The target is the bacterial pilus assembly protein PilZ: MAEKRNINRYRKRLQLRFGENGPAHMAFTEDISESGLFIRTSRVYPPNTNLEIELLSIEDDELVNMKGVVMWAKAVPSALLRTAKKSGMGVKITNITSGEECYNKLLD

The starting binder is a nanobody: QVQLVESGGGLVQPGGSLRLSCAASRSVSGFSWYGWYRQAPGKERESVASHIVGLGTFYADSVKGRFTISRDNAKNTVYLQMNSLKPEDTAVYYCTTIDEDEDEPSWGQGTQVTVSS

The predicted pose of the binder on its target:
């Protein structure tokens, strides 16, 4: 059963790594929710890309490992990167492979 | 917020074609991303086709070669041409876009496509 949209989103800038073949690229979240994250990055992937993600939990000083799928991507031309809007990806969490309790504590 | 209205869905036999339209309340030429998603009963919404301005056009593997996304700036309209339709393409199809000034996509209310003999 598909999860409902419009669940609570929390504006948190959390450090993470992400990538298709391992979490090689550094970025920060813009917000997080029970089902997803917005990853702020100029390295965007097209929708349906599967990602591996390592999210740093500041509260527990440990990593949350998860898998996700890109739901949408926004690429801002480099001439506009210094304005108000940022490139990034909306990523749906498909699985939290470790650290789920730590992740849930971040949802506040 | 841009308003999006989908149309062009309906009942079609396998092998048939449909063209979906998505009318936008403002110019689509300023959109940093636009796309089509679908949701079949009991399944999660999935991307079917998308265009990311500055990066390119992308299709789900299941529709590649059969579906084409396009836009007409003069009509503020995004299209999805769907050819060689299969029963597996049955779903509600949603148009979506994100502007360079938005932090999340806008969505239409959807149009039903049913592929059945």
């Amino acid at each position: 059963m598909a999860e409902k949209r419009n669940i609570n989103r929390y504006r948190k800038r959390l450090q993470l790594r992400f990538g298709e073949n391992g979490p090689a690229h550094m970025a920060f979240t813009e917000d997080i929710s029970e089902s997803g994250l917005f990853i702020r990055t100029s390295r965007v992937y097209p929708p349906n890309t599967n990602l591996e993600i390592e999210l740093l939990s500041i509260e527990d000083d440990e990593l949350v490992n998860m898998k996700g799928v890109v739901m949408w991507a926004k690429a801002v031309p480099s001439a506009l990167l210094r304005t108000a809007k940022k490139s990034g990806m909306g990523v749906k969490i498909t699985n939290i492979t470790s650290g789920e309790e730590c992740y849930n504590k971040l949802l506040d | 917020q841009v308003q999006l209205v989908e149309s062009g869905g309906g009942l079609v036999q396998p092998g048939g074609s449909l063209r979906l339209s998505c009318a936008a309340s403002r110019s689509v030429s300023g959109f940093s991303w636009y796309g089509w998603y679908r949701q079949a009963p009991g399944k999660e919404r999935e991307s079917v086709a998308s265009h990311i301005v500055g990066l390119g056009t992308f299709y789900a593997d299941s529709v590649k070669g059969r579906f084409t996304i396009s836009r007409d700036n003069a009509k503020n309209t995004v299209y999805l041409q769907m050819n060689s339709l299969k029963p597996e393409d049955t779903a509600v199809y949603y148009c979506t876009t994100i502007d360079e000034d938005e932090d999340e996509p806008s969505w239409g209310q959807g149009t039903q496509v049913t592929v059945s003999s």

The site centres on the target's M71–K74 strand, flanked by the V44–P47 and A75–P77 loops and a charged patch around R9, D31 and R40. At the start, the binder's CDR1 and CDR3 meet target W72, CDR3 hydrogen-bonds to K74, and CDR2 covers P46 and P47. Numbering is sequential along each chain, not by an antibody scheme.

All structures and outcomes here are computed predictions, not measurements. Each candidate adds substitutions to the incumbent, the best binder so far, and they carry forward only if it takes the incumbent's place.

## Candidate 1

Predicted binding under F58Y and I98Y is preserved. Binder Y58 still rests on target P46, and Y98 on target W72 and K74. The binder shifts, trading the backbone hydrogen bonds from its E100 and E102 to target K74 for salt bridges to target K74 and R9, so gains and losses may cancel.

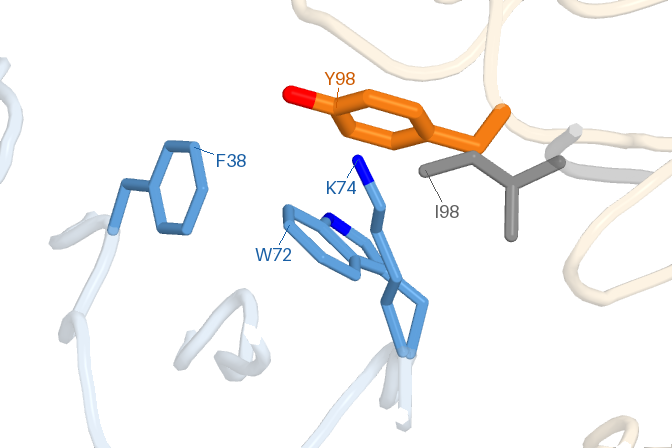
I98Y beside target F38, W72 and K74, with the old side chain gray, the new one orange and target residues blue. Only one of the repeated predictions is pictured each time, with dashes for its possible hydrogen bonds; the text follows the consensus of the predictions, so the two can differ.

## Candidate 2

The W33N, D101A, E102D variant is predicted to bind far better, and it becomes the incumbent. Binder W33 lies against target P47 and W72, whereas the smaller N33 meets K74. Binder V53 now reaches target A75 and P77, and L55 reaches V44, perhaps because shedding the indole lets CDR2 settle closer. Binder A101 remains peripheral and D102 keeps the backbone bond to target K74. No substitution can be credited alone.

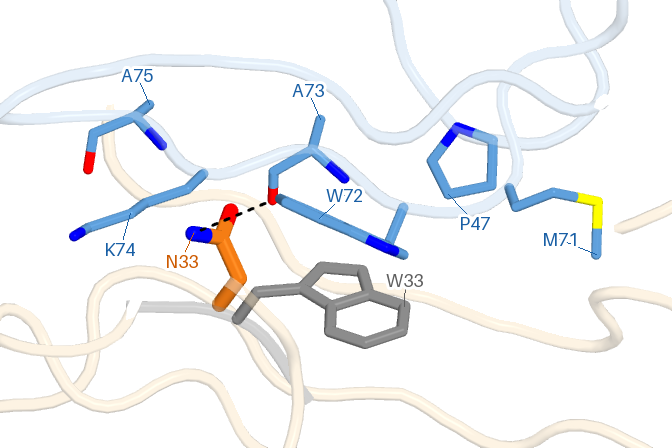
W33N with target P47 and M71–A75.

## Candidate 3

Following N33Y, V53G and A101D, the target is expected to be bound less well than by the incumbent. Binder Y33 leaves target K74 for P47, W72 and A73, much like the original tryptophan. Glycine at 53 gives up the nonpolar cover over target A75 and P77, a plausible cost, and binder D101 makes no lasting contact.

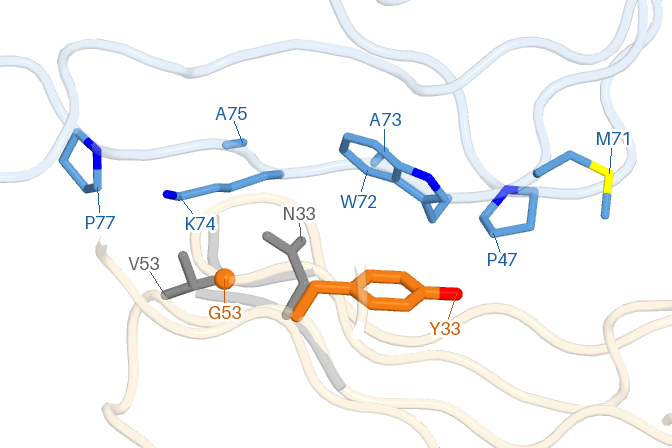
N33Y and V53G with target P47, M71–A75 and P77.

## Candidate 4

In this model, N33Y and D103S appear to leave the binder far worse at binding. Binder Y33 moves to target W72, and I52 and V53 lose the target loops, again suggesting that a ring at 33 holds CDR2 away. Binder S103 escapes the like charge of target E30, but forfeits the aspartate's salt bridge to R40 and only grazes F38.

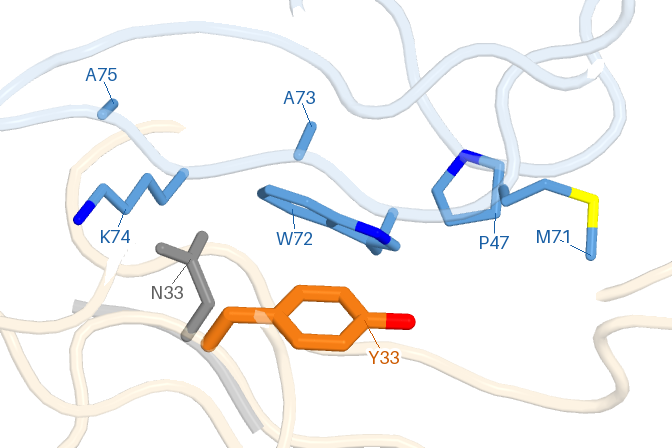
N33Y with target P47 and M71–A75.

## Candidate 5

Modelled binding under S32G, F58S and I98Y is impaired. Binder Y98 adds a hydrogen bond to the backbone of target A73, but G32 drops a faint loop contact and S58 scarcely reaches target P46. Binder E100 also loses its bond to target K74. Aromatic rings stack well against proline, so removing F58 may contribute.

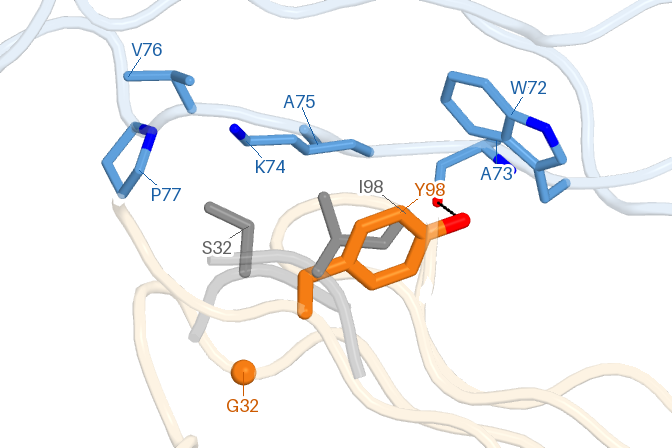
I98Y and S32G with target W72–P77.

## Candidate 6

The I52T, F58V, D102T variant is predicted to bind far worse. Polar T52 leaves target P46, although binder V58 stays on it and L55 moves in. Binder positions 100 and 102 both lose their backbone bonds to target K74, so the changes seem to disturb CDR2 and CDR3 together.

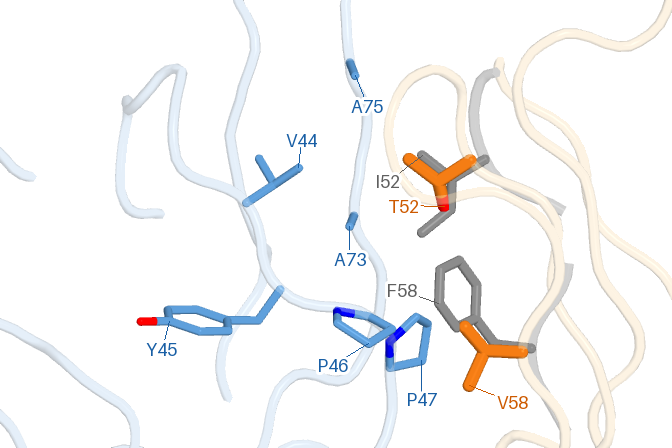
I52T and F58V with target V44–P47, A73 and A75.

## Candidate 7

Following F58R, D102F and P105A, the target is expected to be bound far less well. Binder R58 and A105 keep their respective partners, target P46 and W72. However, binder F102 no longer bonds to target K74, and I52 slips off P46. A new salt bridge from binder D103 to target K74 apparently cannot compensate.

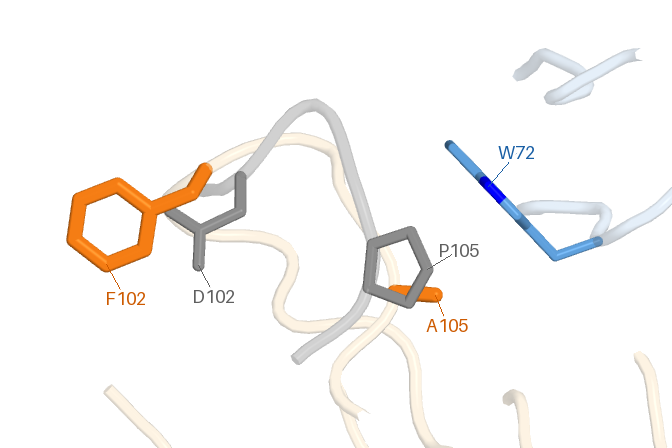
P105A and D102F with target W72.

## Candidate 8

In this model, E100D and D102E appear to leave the binder better at binding, and this becomes the incumbent. Both positions keep their backbone bonds to target K74, and the shorter D100 also nestles against target P77. Binder E104 gains target W72, while D103 is no longer near the like charge of target E30. Exchanging side-chain lengths may seat the loop better without altering its charge.

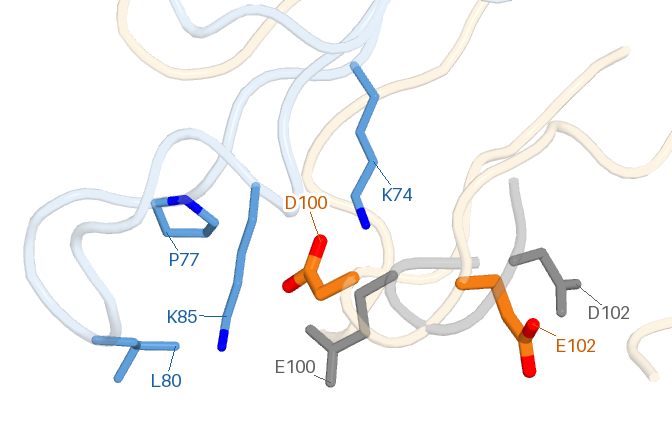
E100D and D102E with target K74, P77, L80 and K85.

## Candidate 9

Predicted binding under S32D and F58L is greatly impaired. Binder S32 touches target P77 in the incumbent, but charged D32 does not hold that nonpolar contact, and D100 loses it too. Binder L58 stays on target P46, yet I52 slides over to P47 and S50 loses its hold there. A contact can survive while its neighbours rearrange.

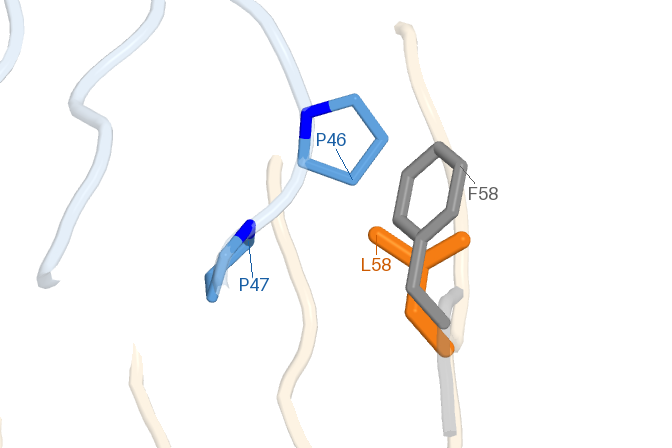
F58L with target P46 and P47.

## Candidate 10

The L55N, E104K variant is predicted to bind about equally well. Binder N55 only brushes target V44, which leucine covers. Binder E104 pairs with target R9 while sitting near D31, and lysine reverses this, pairing with D31 near R9. It also keeps target W72 and adds F38. This mixed patch seems to accept either charge, though the two substitutions could offset each other.

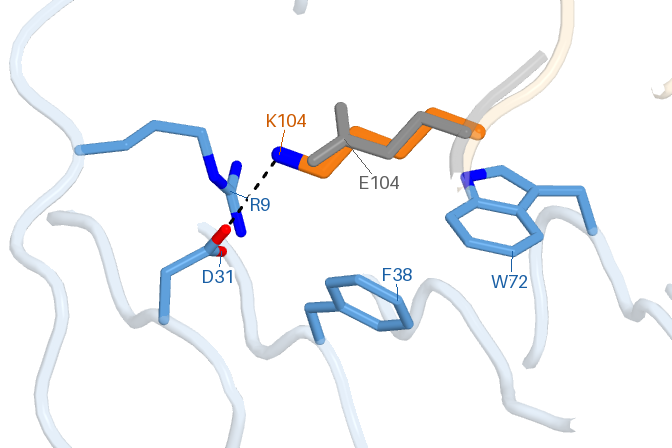
E104K with target R9, D31, F38 and W72.

## Candidate 11

Following D100E and P105R, the target is expected to be bound far less well. The model cannot place the binder reliably, so new contacts are unknown. The substitutions lengthen the residue beside target P77 and replace the rigid proline on target W72 with a flexible cation. Glutamate at 100 is accommodated in earlier designs, which casts more suspicion on P105R.

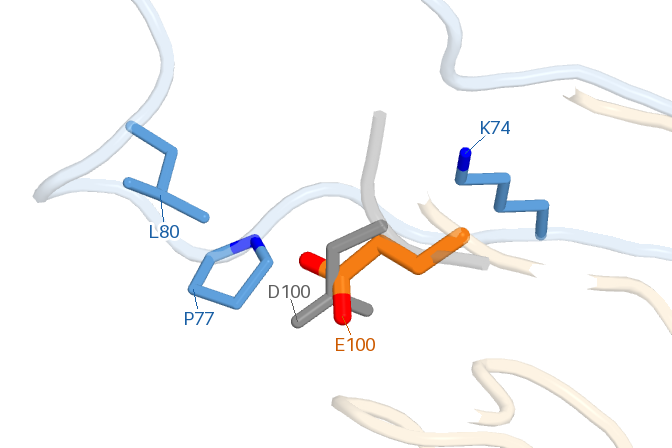
D100E with target K74, P77 and L80.

## Candidate 12

In this model, S50I, D103Q and P105Y appear to leave the binder far worse at binding. No trustworthy binding arrangement emerges. Larger side chains could crowd target P47 and W72, and neutral glutamine cannot form a salt bridge with target R40, but these explanations rest only on the incumbent's contacts.

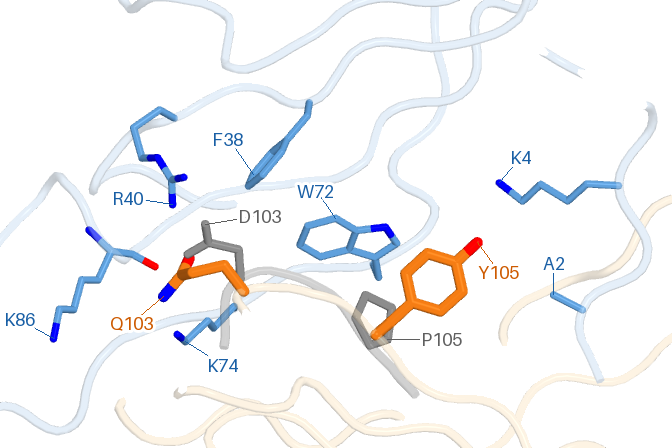
D103Q and P105Y laid onto the incumbent's pose, with target residues including F38, R40, W72 and K74.

## Candidate 13

Modelled binding under L55I and I98V is impaired. Binder I55 only skims target V44, and the shorter V98 still meets target K74. Weakening the V44 contact is tolerated in candidate 10, so trimming position 98 may matter, but the contacts do not settle it.

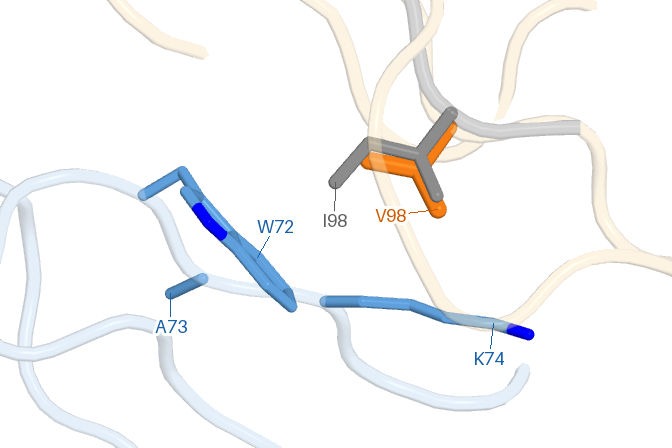
I98V with target W72, A73 and K74.

## Candidate 14

The S32V, P105V variant is predicted to bind far worse. Binder V32 loses target P77, while V105 stays on W72. Binder N33 leaves target K74 and switches its hydrogen bond from the backbone of A75 to that of A73, and binder S50 loses target P47. Valine may preserve a nonpolar contact without supplying proline's control of loop shape.

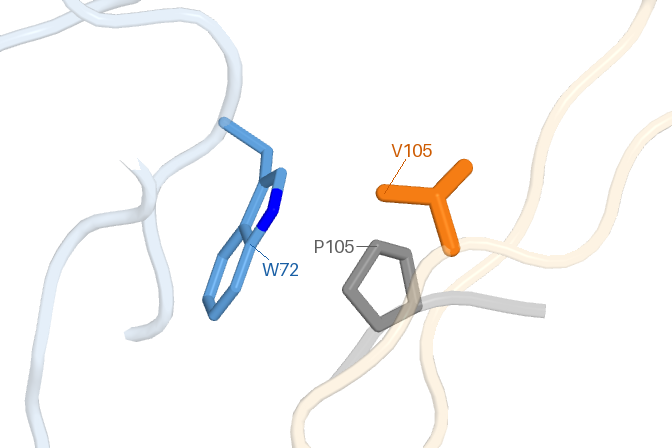
P105V with target W72.

## Candidate 15

Following N33R, D99V and D100E, the target is expected to be bound far less well. The binder's placement is too uncertain to read contacts from. Arginine brings bulk and positive charge where asparagine fits beside target K74, and D99V removes a nearby acid. Either could be unfavourable, as could lengthening binder D100.

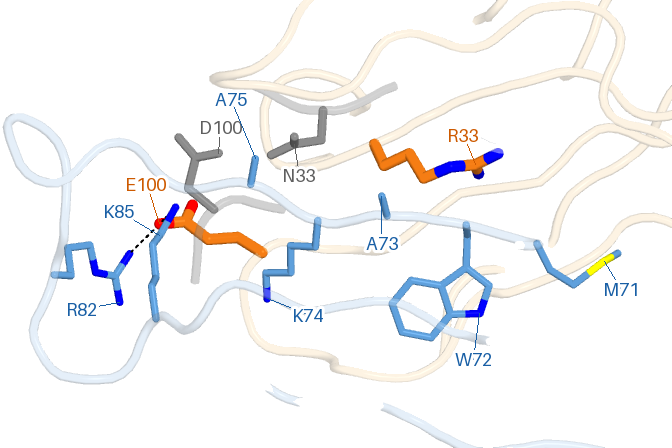
D100E and N33R with target M71–A75, R82 and K85.

## Candidate 16

In this model, N33Q and E102D appear to leave the binder far worse at binding. Binder D102 keeps its backbone bond to target K74. Q33 bonds to target A73 instead of A75, and binder I52 and V53 lose P46, A75 and P77 on the target. Since D102 coexists with those contacts in candidate 2, glutamine's extra length is the likelier cause.

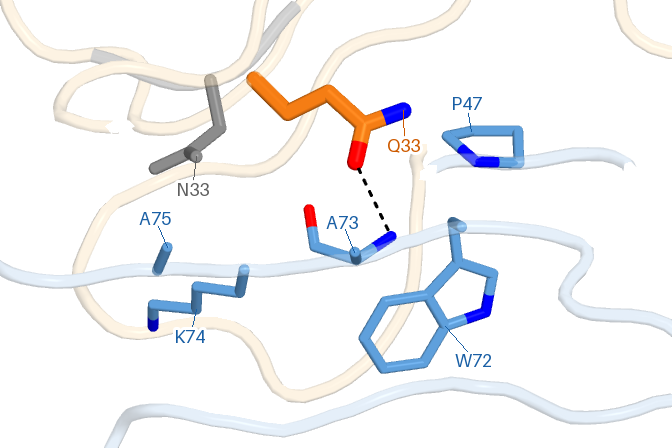
N33Q with target P47 and W72–A75.

## Candidate 17

Predicted binding under S32L, D103T and E104L is impaired. Binder L32 keeps target P77, though D100 loses it. Binder T103 hydrogen-bonds to target D31 and W72, and L104 lies against target R9 and W72. The salt bridges to target R40 and R9 both disappear, and the neutral contacts seem not to replace them.

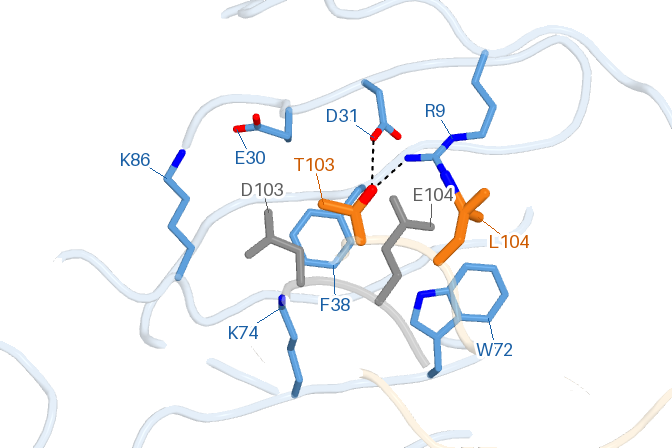
D103T and E104L with target residues including R9, D31, F38 and W72.

## Candidate 18

The I98L, P105A variant is predicted to bind far worse. Binder L98 turns from target K74 to W72, which A105 no longer holds. Binder D100 loses target P77 and D103 its salt bridge to R40, suggesting that small changes at the ends of CDR3 displace the loop between them.

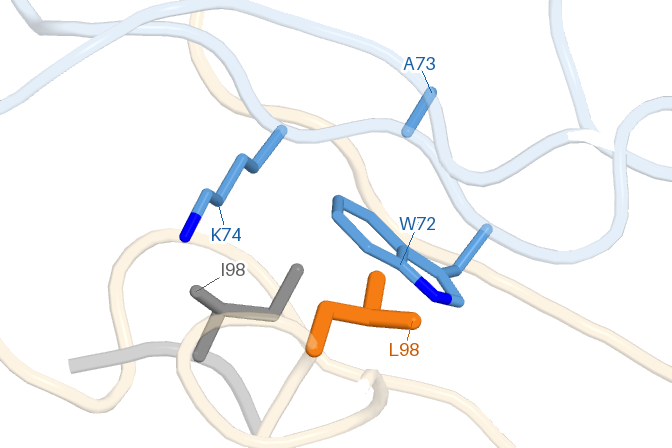
I98L with target W72, A73 and K74.

## The resulting design

Candidate 8 is the best overall and is predicted to bind far better than the start, with a confidently modelled interface. It carries W33N, E100D and D101A, with position 102 back at its original glutamate.

Final sequence: QVQLVESGGGLVQPGGSLRLSCAASRSVSGFSNYGWYRQAPGKERESVASHIVGLGTFYADSVKGRFTISRDNAKNTVYLQMNSLKPEDTAVYYCTTIDDAEDEPSWGQGTQVTVSS

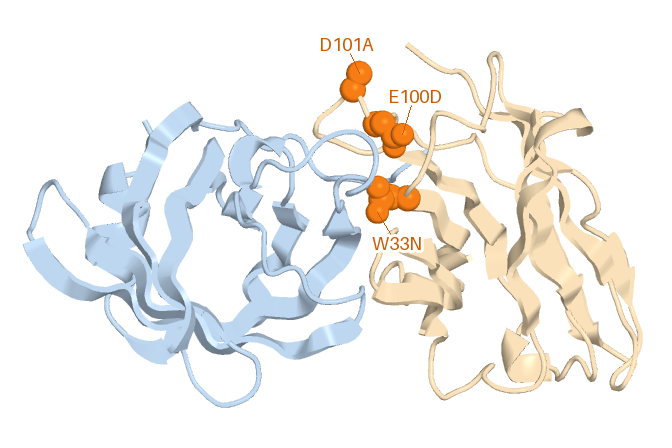
The final complex, with the target pale blue, the binder pale orange and side chains that differ from the start as orange spheres.

## What the target wants

The predictions favor a binder that grips the target's M71–K74 strand while covering both neighbouring loops. Every candidate combines substitutions, so preferences at single positions are inferences.

At binder position 33 they favor a compact, polar asparagine, which meets target K74 and bonds to the backbone of A75. Every design with a larger residue there fares worse than its asparagine counterpart. The target loops suit nonpolar cover, with binder I52 and an aromatic residue at 58 over P46, and V53 over A75 and P77. Small serines at binder 32 and 50 are best kept against target P77 and P47.

In CDR3, the predictions favor I98 beside target K74, D100 and E102 bonding to it through the backbone, D103 pairing with target R40, and P105 on target W72. Binder positions 55 and 104 look more forgiving, at least when changed together. The unvaried framework adds Y37 on target M71, E44 paired with target K92, and S47 bonded to target N48.

The changes to avoid are added bulk at 33, a non-aromatic residue at 58, loss of the acids at 102 and 103, and replacement of P105, which accompanies a large predicted loss every time.